An arginine on a strand of the copper-binding protein MbnP-like domain-containing protein marks this binding site, its positive charge set among hydrophobic and polar neighbours. The binder is a nanobody. All structures and outcomes here come from computation, and no affinity has been measured.

Target sequence, possibly one domain of the protein: MKHLLNMSLTRFKRLFFLLPVLAVLASCQKTVSHDIGGPEHNLTISFRAQVDTMPLEFGTTYHNFFDEPYTVSAFKFYVHGIHFINTETEAVFEVAKDRYDLIDFADSASASIKIGVLPGKYNRIAFTIGVDSARNVSGAQTGALDPTKGMFWTWNTGYIMAKLEGNSPVAATPNNAFEYHIGGFRTGENVVEKITLLFPYTTLVDLQPNKTSDLYITTNLSAWFHNPHDIRISENPVSMTPGPLAVQIAENYRKMFSVAEILNEP

Starting nanobody: QVQLVQSGGGLVQAGGSLRLSCAASVRLNDDQMRGWYRQAPGKQRELVADINDDDDIEYADSGKGRFTISRDNAKNTVYLQMNRLKPEDTAVYYCHAIVELFEFIIAWGQGTQVTVSS

Predicted starting complex, target first:
């Protein structure tokens, strides 16, 4: 009877030590699985294109900072590297690092992206405009990075990170076209821009379990032409290669973004 | 390693002004945001003001209209100008930066006491 109890206690102690290890592994697996129920897409980010206070309408005449008249026929950019931040709790959540979205204002459905974000409170968003260096030199791509989407030059020069096209009577080009195809990922001509946005009036993205939120980002096209650099259509109607002009235009349009509104499902 | 070194602060009478400074010990080439928080005795730390790389600014209501955040990139320094100070502004003020290295991190200054007497 003492020998059976001793063997039983010894096996129970070994099993007891294994139980804590198994519980820790099960805990990690539960956290990694994120079984929150239903689709993991609990946040919609919607980009609203505008020219100052006016909604963007293709074919409508606008005036830039230099009073140059122009119309818009294409406006697109890549978004990736989305992070949500709470500066008070120091929480940082990265949306899937391999996710790229092409925002194309000719396709209104593309201007809203649905993502999964860990429930919590966030007071800042950060994201990248463009395509990182590794992806510019990688082989064939799919989805948003598919070369057939018209945002790709060559494997040597990579992706067009942002595109703005239209017409202006001051453009000394065929059909008065202006065409800004902004690309370049190499040192000295890198147009990839990292953006961090404030939320208005100390509002939050407040994602409760099994609830959704909407985040609206204003995209003001007027920023392309001014601040910090003066970009006149009359002087530079075309930018289709990496270089100083593309860098200047990217340093301007990084300023086009602001958070307009946040709506949290109560 | 990022160090944020604060200066300024101290004792001031109500209605007075102070200017806080926060210098980064190295250039923050990848800093995404700079700002100020404060913590009064027995209270939680609260936002005062933030500024991003594009000079967009957020002010908390408690200091809106009285406080001004600004930056001097040549000196790697961010400032908080505090005017028309009230006893309620008495707190330890902390600067911060959001920096992207291998991951996003939040760096904090050492804290600066501000005391506003009646």
């Amino acid at each position: 009877m003492k020998h059976l109890l001793n063997m039983s206690l010894t096996r129970f102690k070994r099993l007891f030590f294994l139980l804590p290890v198994l519980a820790v592994l099960a805990s990690c697996q539960k956290t990694v699985s994120h079984d929150i129920g239903g689709p993991e897409h609990n946040l919609t980010i919607s980009f609203r294109a505008q020219v100052d206070t006016m909604p963007l309408e293709f074919g409508t005449t606008y005036h830039n900072f230099f009073d140059e008249p122009y119309t818009v026929s294409a406006f697109k950019f890549y978004v990736h590297g989305i992070h949500f931040i709470n500066t008070e709790t120091e929480a940082v959540f990265e949306v899937a690092k391999d996710r790229y979205d092409l925002i194309d204002f000719a396709d209104s459905a593309s201007a809203s992206i649905k993502i999964g974000v860990l429930p919590g409170k966030y007071n800042r968003i950060a994201f990248t405009i463009g395509v990182d260096s590794a992806r510019n030199v990688s082989g064939a791509q799919t989805g948003a990075l598919d070369p057939t989407k018209g945002m790709f030059w060559t494997w040597n020069t990579g992706y067009i990170m942002a595109k703005l096209e239209g017409n202006s009577p001051v453009a000394a080009t065929p059909n008065n076209a202006f065409e800004y195809h902004i690309g370049g990922f190499r040192t000295g001509e890198n147009v990839v821009e990292k953006i961090t946005l404030l939320f208005p009036y100390t509002t939050l993205v407040d994602l409760q379990p099994n609830k959704t939120s909407d985040l609206y980002i204003t995209t003001n096209l007027s920023a392309w032409f001014h601040n910090p650099h003066d970009i006149r259509i009359s002087e530079n109607p075309v930018s289709m290669t990496p270089g100083p002009l593309a860098v200047q235009i990217a340093e301007n349009y990084r300023k086009m973004f602001s958070v307009a509104e946040i709506l949290n499902e109560p | 390693q990022v160090q944020l070194v604060q200066s300024g602060g101290g004792l001031v009478q109500a209605g007075g002004s102070l200017r806080l400074s926060c210098a980064a010990s190295v250039r923050l080439n990848d800093d995404q945001m700079r700002g100020w928080y404060r913590q009064a005795p027995g209270k939680q730390r609260e936002l005062v003001a933030d500024i991003n790389d594009d000079d967009d600014i957020e002010y908390a209501d408690s200091g809106k209209g009285r406080f001004t955040i600004s930056r001097d990139n040549a000196k790697n320094t961010v400032y908080l100008q505090m005017n028309r100070l009230k006893p309620e502004d008495t707190a330890v003020y902390y600067c911060h930066a959001i920096v992207e290295l291998f991951e996003f991190i939040i760096a904090w200054g050492q804290g600066t006491q501000v005391t506003v007497s009646s």

Numbering runs sequentially along each chain, without an antibody scheme. Each round makes replacements in the nanobody and compares the result with the parent sequence, the best design up to that point.

## Round 1: position 56

Problem: What follows when D56V puts a hydrophobic side chain in CDR2?

Solution: The variant is a poorer predicted binder and is set aside. D56 rests against target L198, whereas valine only grazes it. The nanobody shifts, and its E58 stops packing against target T202. A nearby leucine does not guarantee that a hydrophobic replacement will fit.

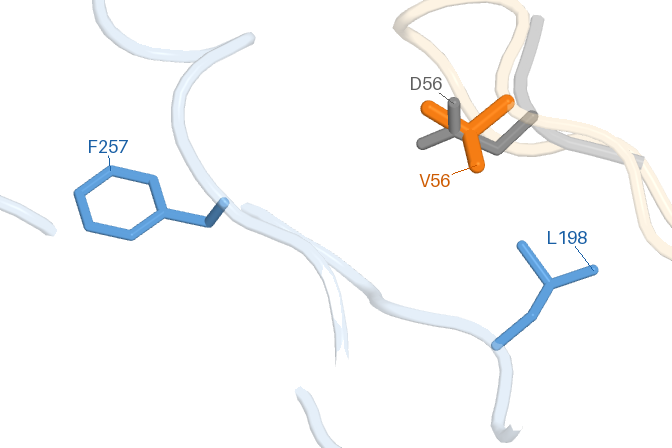
D56V beside target L198 and F257, with the old side chain gray, the new one orange and target residues blue. In every panel, a dashed line is a polar contact in that particular model; a bond that most other predictions lack is treated as absent in the text.

## Round 2: position 54

Problem: How does D54E, which lengthens a CDR2 acid by one carbon, fare?

Solution: It scores far below the parent sequence and is dropped. D54 forms salt bridges with R254 and K255 on a target helix. Glutamate yields no reliable model of the complex, so keeping the charge is evidently not enough.

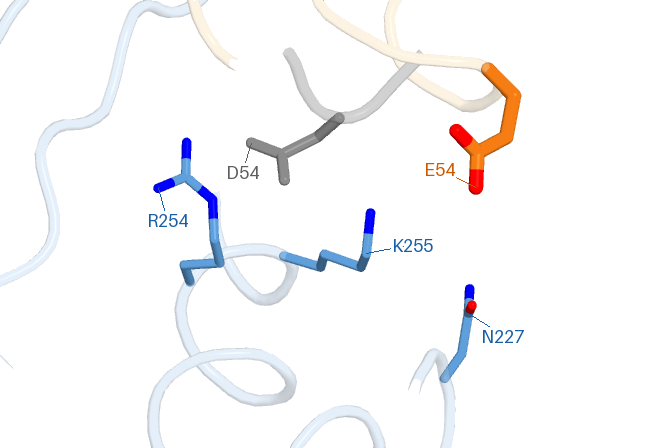
D54E laid onto the earlier design's pose, with target N227, R254 and K255.

## Round 3: position 56

Problem: What does D56T, a small polar replacement in CDR2, do?

Solution: It is expected to hurt greatly, and D56 stays. The aspartate lies against target L198, while the threonine variant cannot be placed with confidence. Threonine and valine are both uncharged and branched near the backbone, and either trait could be the difficulty.

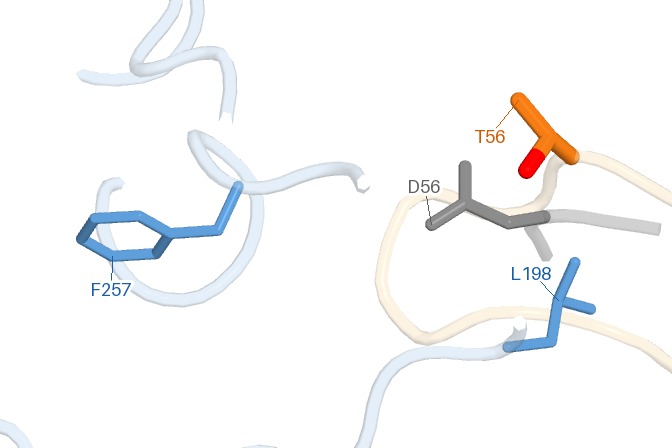
D56T near target L198 and F257.

## Round 4: position 54

Problem: What happens when D54I exchanges a CDR2 charge for a hydrocarbon side chain?

Solution: This design is a better predicted binder and becomes the parent sequence. The salt bridges give way to packing against target I195, R254 and K255. The pose adjusts, and framework Y37 gains a hydrogen bond to target N123. Arginine and lysine have long carbon stems, which together with I195 probably offer isoleucine a nonpolar surface.

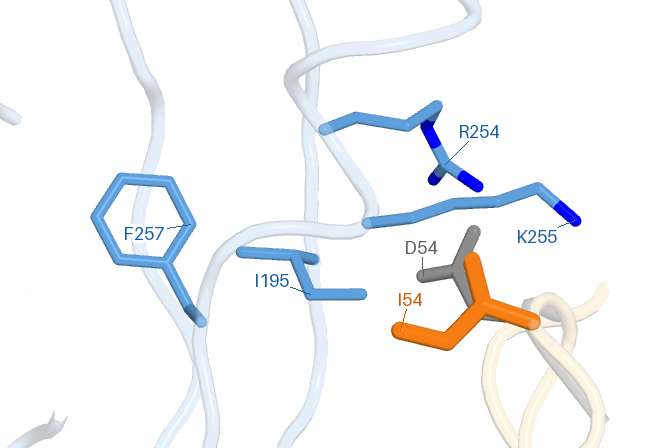
D54I with target I195, R254, K255 and F257.

## Round 5: positions 54 and 58

Problem: How does the CDR2 pair I54G/E58H compare with the parent sequence?

Solution: It is expected to be a much weaker binder and is discarded. Glycine gives up the isoleucine's packing and scarcely reaches target K255. Histidine loses E58's salt bridge to target R124, stays against L198, and trades packing and a backbone hydrogen bond at T202 for the same at Y201. The pose moves too, and neither replacement can be blamed alone.

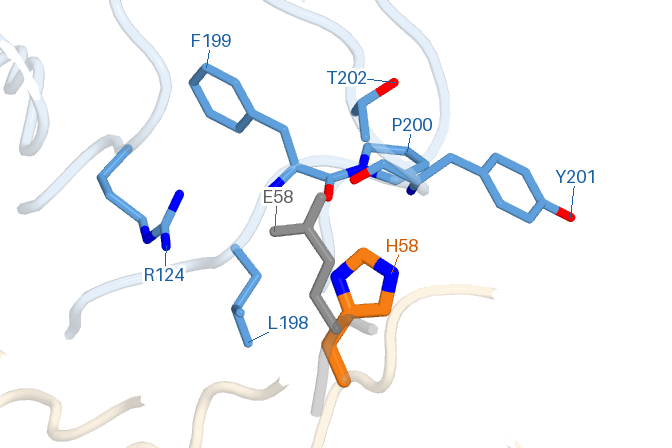
E58H with target R124, L198, Y201 and T202.

## Round 6: position 32

Problem: What comes of placing a large aromatic ring in CDR1 with Q32W?

Solution: The variant scores well below the parent sequence, which stands. Q32 hydrogen-bonds to target T196, but tryptophan finds no lasting contact. As the nanobody shifts, its Y37 loses the bond to target N123 and its E58 leaves target L198. The ring seems to remove a polar anchor and supply nothing in return.

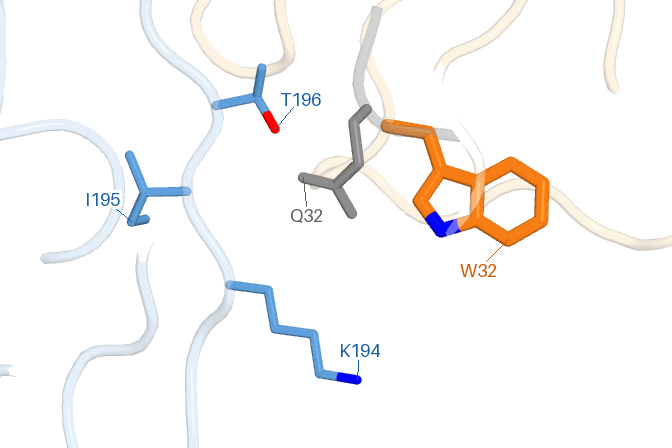
Q32W near target K194, I195 and T196.

## Round 7: position 50

Problem: What is the effect of reversing a CDR2 charge with D50R?

Solution: The result is a far poorer predicted binder, so D50 remains. The aspartate packs against target R124 and forms a salt bridge with it. Arginine gives no dependable pose, plausibly because it brings like charges together.

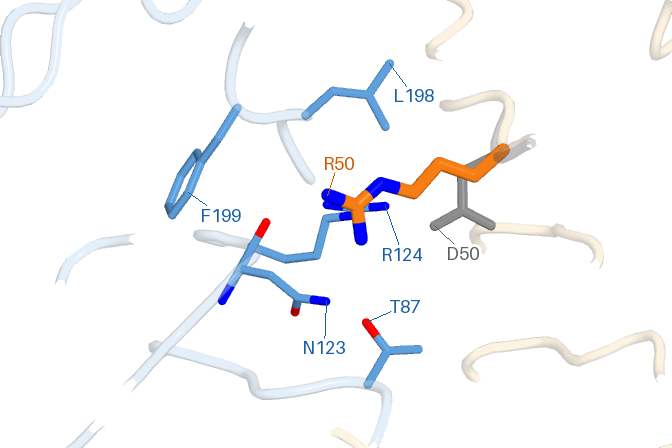
D50R laid onto the earlier design's pose, with target N123, R124 and L198.

## Round 8: position 32

Problem: How does Q32M, with its flexible nonpolar side chain, perform in CDR1?

Solution: It is expected to hurt and is not kept. In a shifted pose, methionine lies along target K194, I195 and T196 but lacks glutamine's hydrogen bond to T196. Taken with the tryptophan result, this suggests that polar bonding is worth more here than added packing.

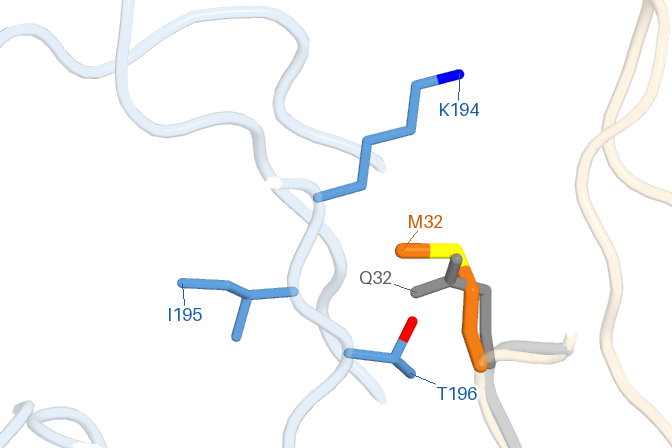
Q32M with target K194, I195 and T196.

## Round 9: position 106

Problem: What does I106P do in CDR3?

Solution: It scores far below the parent sequence and goes no further. I106 packs against target E90, and with proline the complex has no trustworthy pose. Proline restricts the backbone and lacks an amide hydrogen, so it may distort CDR3.

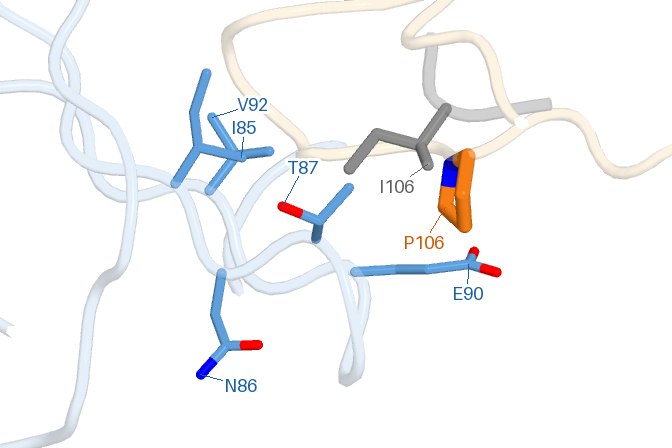
I106P laid onto the earlier design's pose, with target I85, T87 and E90.

## Round 10: position 104

Problem: What changes when F104I swaps a CDR3 ring for a branched hydrocarbon?

Solution: The variant scores about level with the parent sequence, which keeps F104. Phenylalanine covers H83, I85, V92 and A126 on the target's strands. With some movement of the pose, isoleucine retains all but A126. A sizeable hydrophobic group appears sufficient, even without a ring.

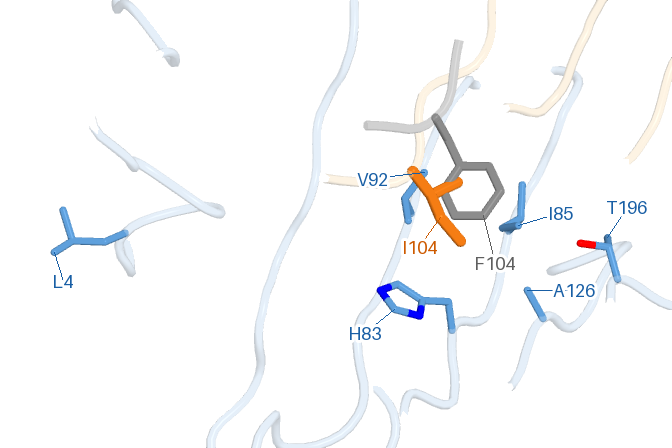
F104I with target H83, I85, V92 and A126.

## Round 11: position 31

Problem: How does turning a CDR1 acid into an amide with D31N play out?

Solution: The design is expected to be a stronger binder and takes over as the parent sequence. D31 has no stable contact with the target. Asparagine packs against target K194 and I195 and hydrogen-bonds to both the backbone and side chain of T196. The pose shifts, bringing nanobody M33 onto target L197. An amide can donate hydrogen bonds as well as accept them, which likely suits this strand.

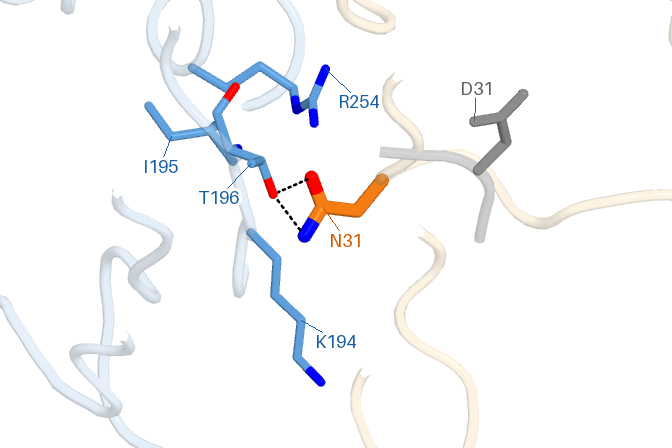
D31N with target K194, I195 and T196, the old binder laid onto the new pose.

## Round 12: position 50

Problem: What does lysine bring to CDR2 in D50K?

Solution: It is expected to hurt severely and is rejected. D50 now packs against target L198 as well as R124, its salt-bridge partner. Lysine, like arginine, leaves the binding pose unresolved, consistent with a long, positive side chain being unwelcome beside R124.

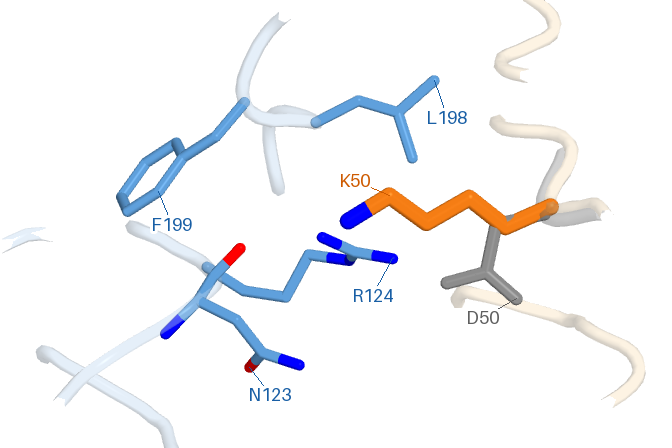
D50K laid onto the earlier design's pose, with target N123, R124 and L198.

## Round 13: positions 33 and 104

Problem: What results from M33F/F104S, which adds a ring to CDR1 and removes one from CDR3?

Solution: This is a much poorer predicted binder, and neither replacement is retained. M33 spans target R124, T196, L197 and L198, while F104 covers the patch around target I85. The variant has no convincing pose. A rigid ring may crowd the first site and serine may underfill the second, but their effects cannot be separated.

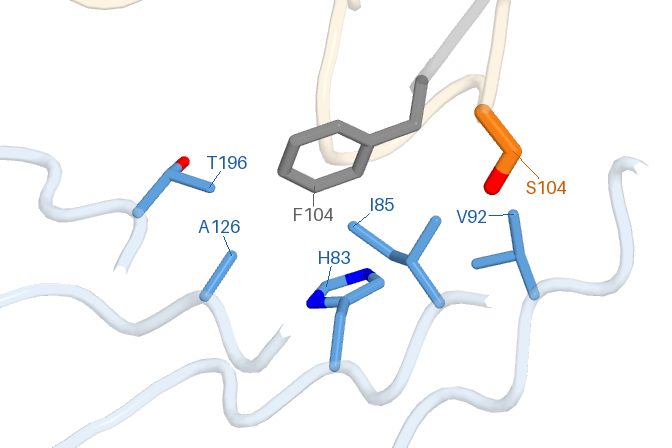
F104S with target H83, I85, V92 and A126.

## Round 14: position 53

Problem: What is the outcome of extending a CDR2 acid with D53E?

Solution: The variant scores far below the parent sequence, so D53 stays. Aspartate forms a salt bridge with target R254. Glutamate instead packs against I195, T196 and R254 and hydrogen-bonds to the T196 backbone. Nanobody M33 loses target L197, and contacts around target T87 rearrange. The lost salt bridge may matter, though the contacts do not fully explain so large a drop.

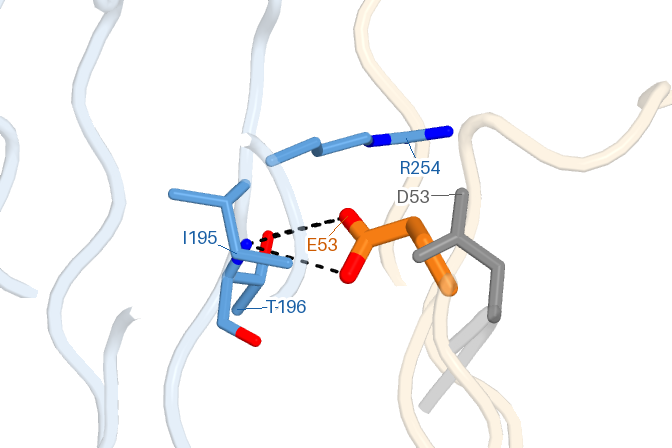
D53E with target I195, T196 and R254.

## Round 15: positions 58 and 104

Problem: How do the CDR2 and CDR3 replacements E58V/F104Y fare together?

Solution: The pair scores above the parent sequence, and both are carried forward. Valine gives up E58's salt bridge to target R124 and its contacts with T202, settling against L198 and Y201, a fitting surface for a nonpolar group. Tyrosine keeps phenylalanine's contacts with target H83, I85, V92 and A126. Neither replacement is tested alone, so the gain belongs to the pair.

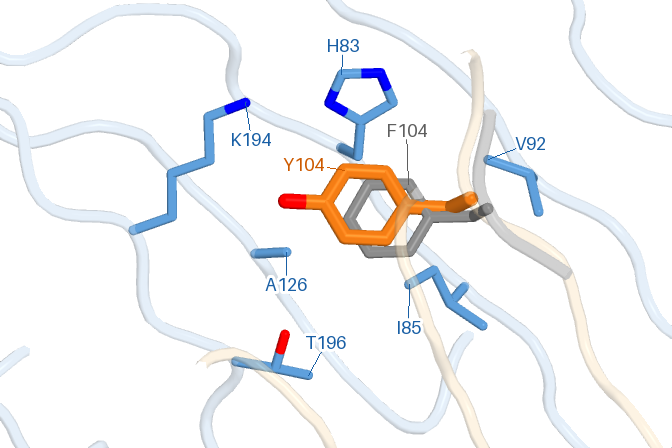
F104Y with target H83, I85, V92 and A126.

## Round 16: position 104

Problem: What happens when Y104T keeps a hydroxyl in CDR3 but removes the ring?

Solution: The variant is expected to be a far weaker binder, and Y104 stays. Threonine hydrogen-bonds to target H83 and packs against V92 but leaves I85 and A126. New hydrogen bonds form elsewhere, while nanobody N31 loses its hold on target I195 and the T196 backbone. Since isoleucine is tolerated here, the likely shortfall is hydrophobic bulk.

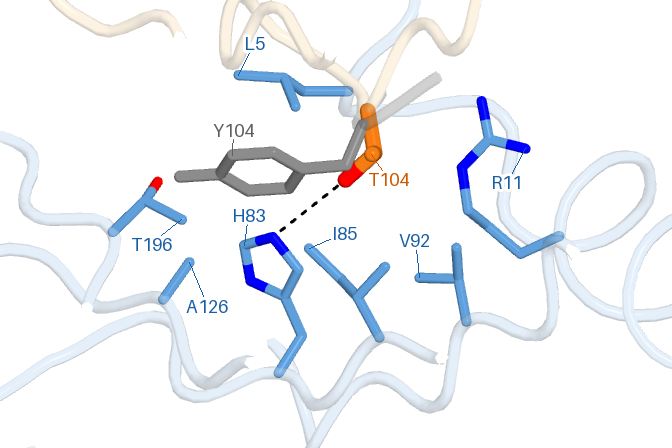
Y104T with target H83, I85, V92 and A126.

## Round 17: position 98

Problem: What does trimming one carbon from CDR3 with I98V do?

Solution: It gives a poorer predicted binder, and I98 is retained. Isoleucine packs against target I85 and R124, whereas valine merely brushes I85 and T87. Nanobody Y37 gains a hydrogen bond to target T87, but M33, I106 and W108 each lose some packing. The extra carbon probably helps seat the wider interface.

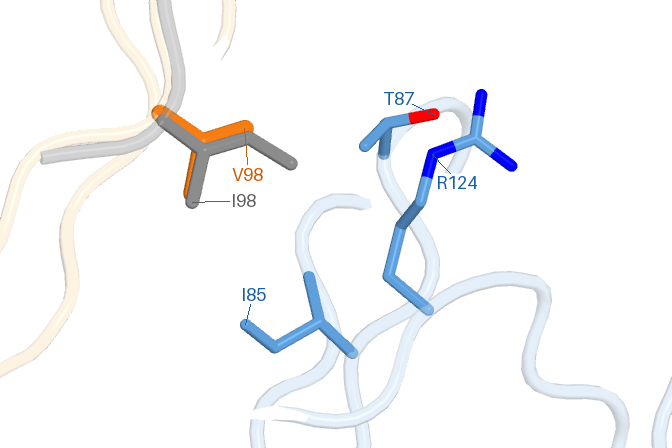
I98V with target I85, T87 and R124.

## What the target wants

The best design overall comes from round 15 and carries D31N/D54I/E58V/F104Y. It is a far better predicted binder than the starting nanobody, and its interface is modelled with confidence.

Final nanobody: QVQLVQSGGGLVQAGGSLRLSCAASVRLNDNQMRGWYRQAPGKQRELVADINDIDDIVYADSGKGRFTISRDNAKNTVYLQMNRLKPEDTAVYYCHAIVELFEYIIAWGQGTQVTVSS

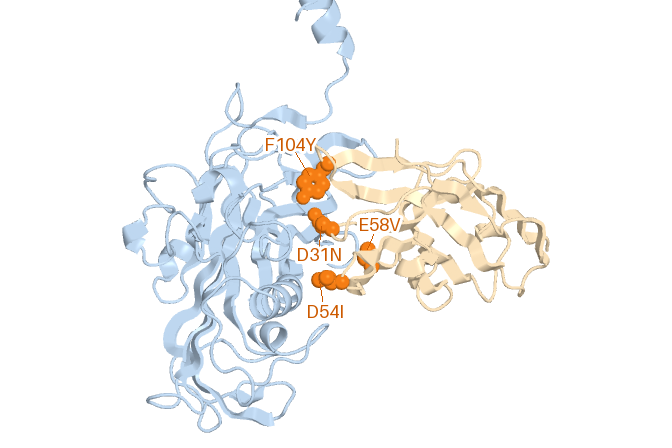
The whole final complex, with the target pale blue, the nanobody pale orange and side chains that differ from the start as orange spheres.

The predictions favor short acids at nanobody positions 50 and 53, facing target R124 and R254. Along the target strand around T196, they favor amides at nanobody positions 31 and 32, with N52 bonding to the target's backbone and E100 pairing with its K194.

Hydrophobic packing carries much of the rest. The models prefer isoleucine at nanobody position 54, against target I195 and K255, and a large, mainly nonpolar side chain at 104, over target H83, I85, V92 and A126. Nanobody I98 and I106 flank target I85, while M33 and V58 meet target L198, though valine is supported only together with Y104. Framework Y37 and W108 add hydrogen bonds to target N123 and E90.

In the nanobody, the predictions argue against a positive charge at 50, glutamate at 53 or 54, valine or threonine at 56, tryptophan or methionine at 32, proline at 106, a shorter side chain at 98 and a small polar one at 104.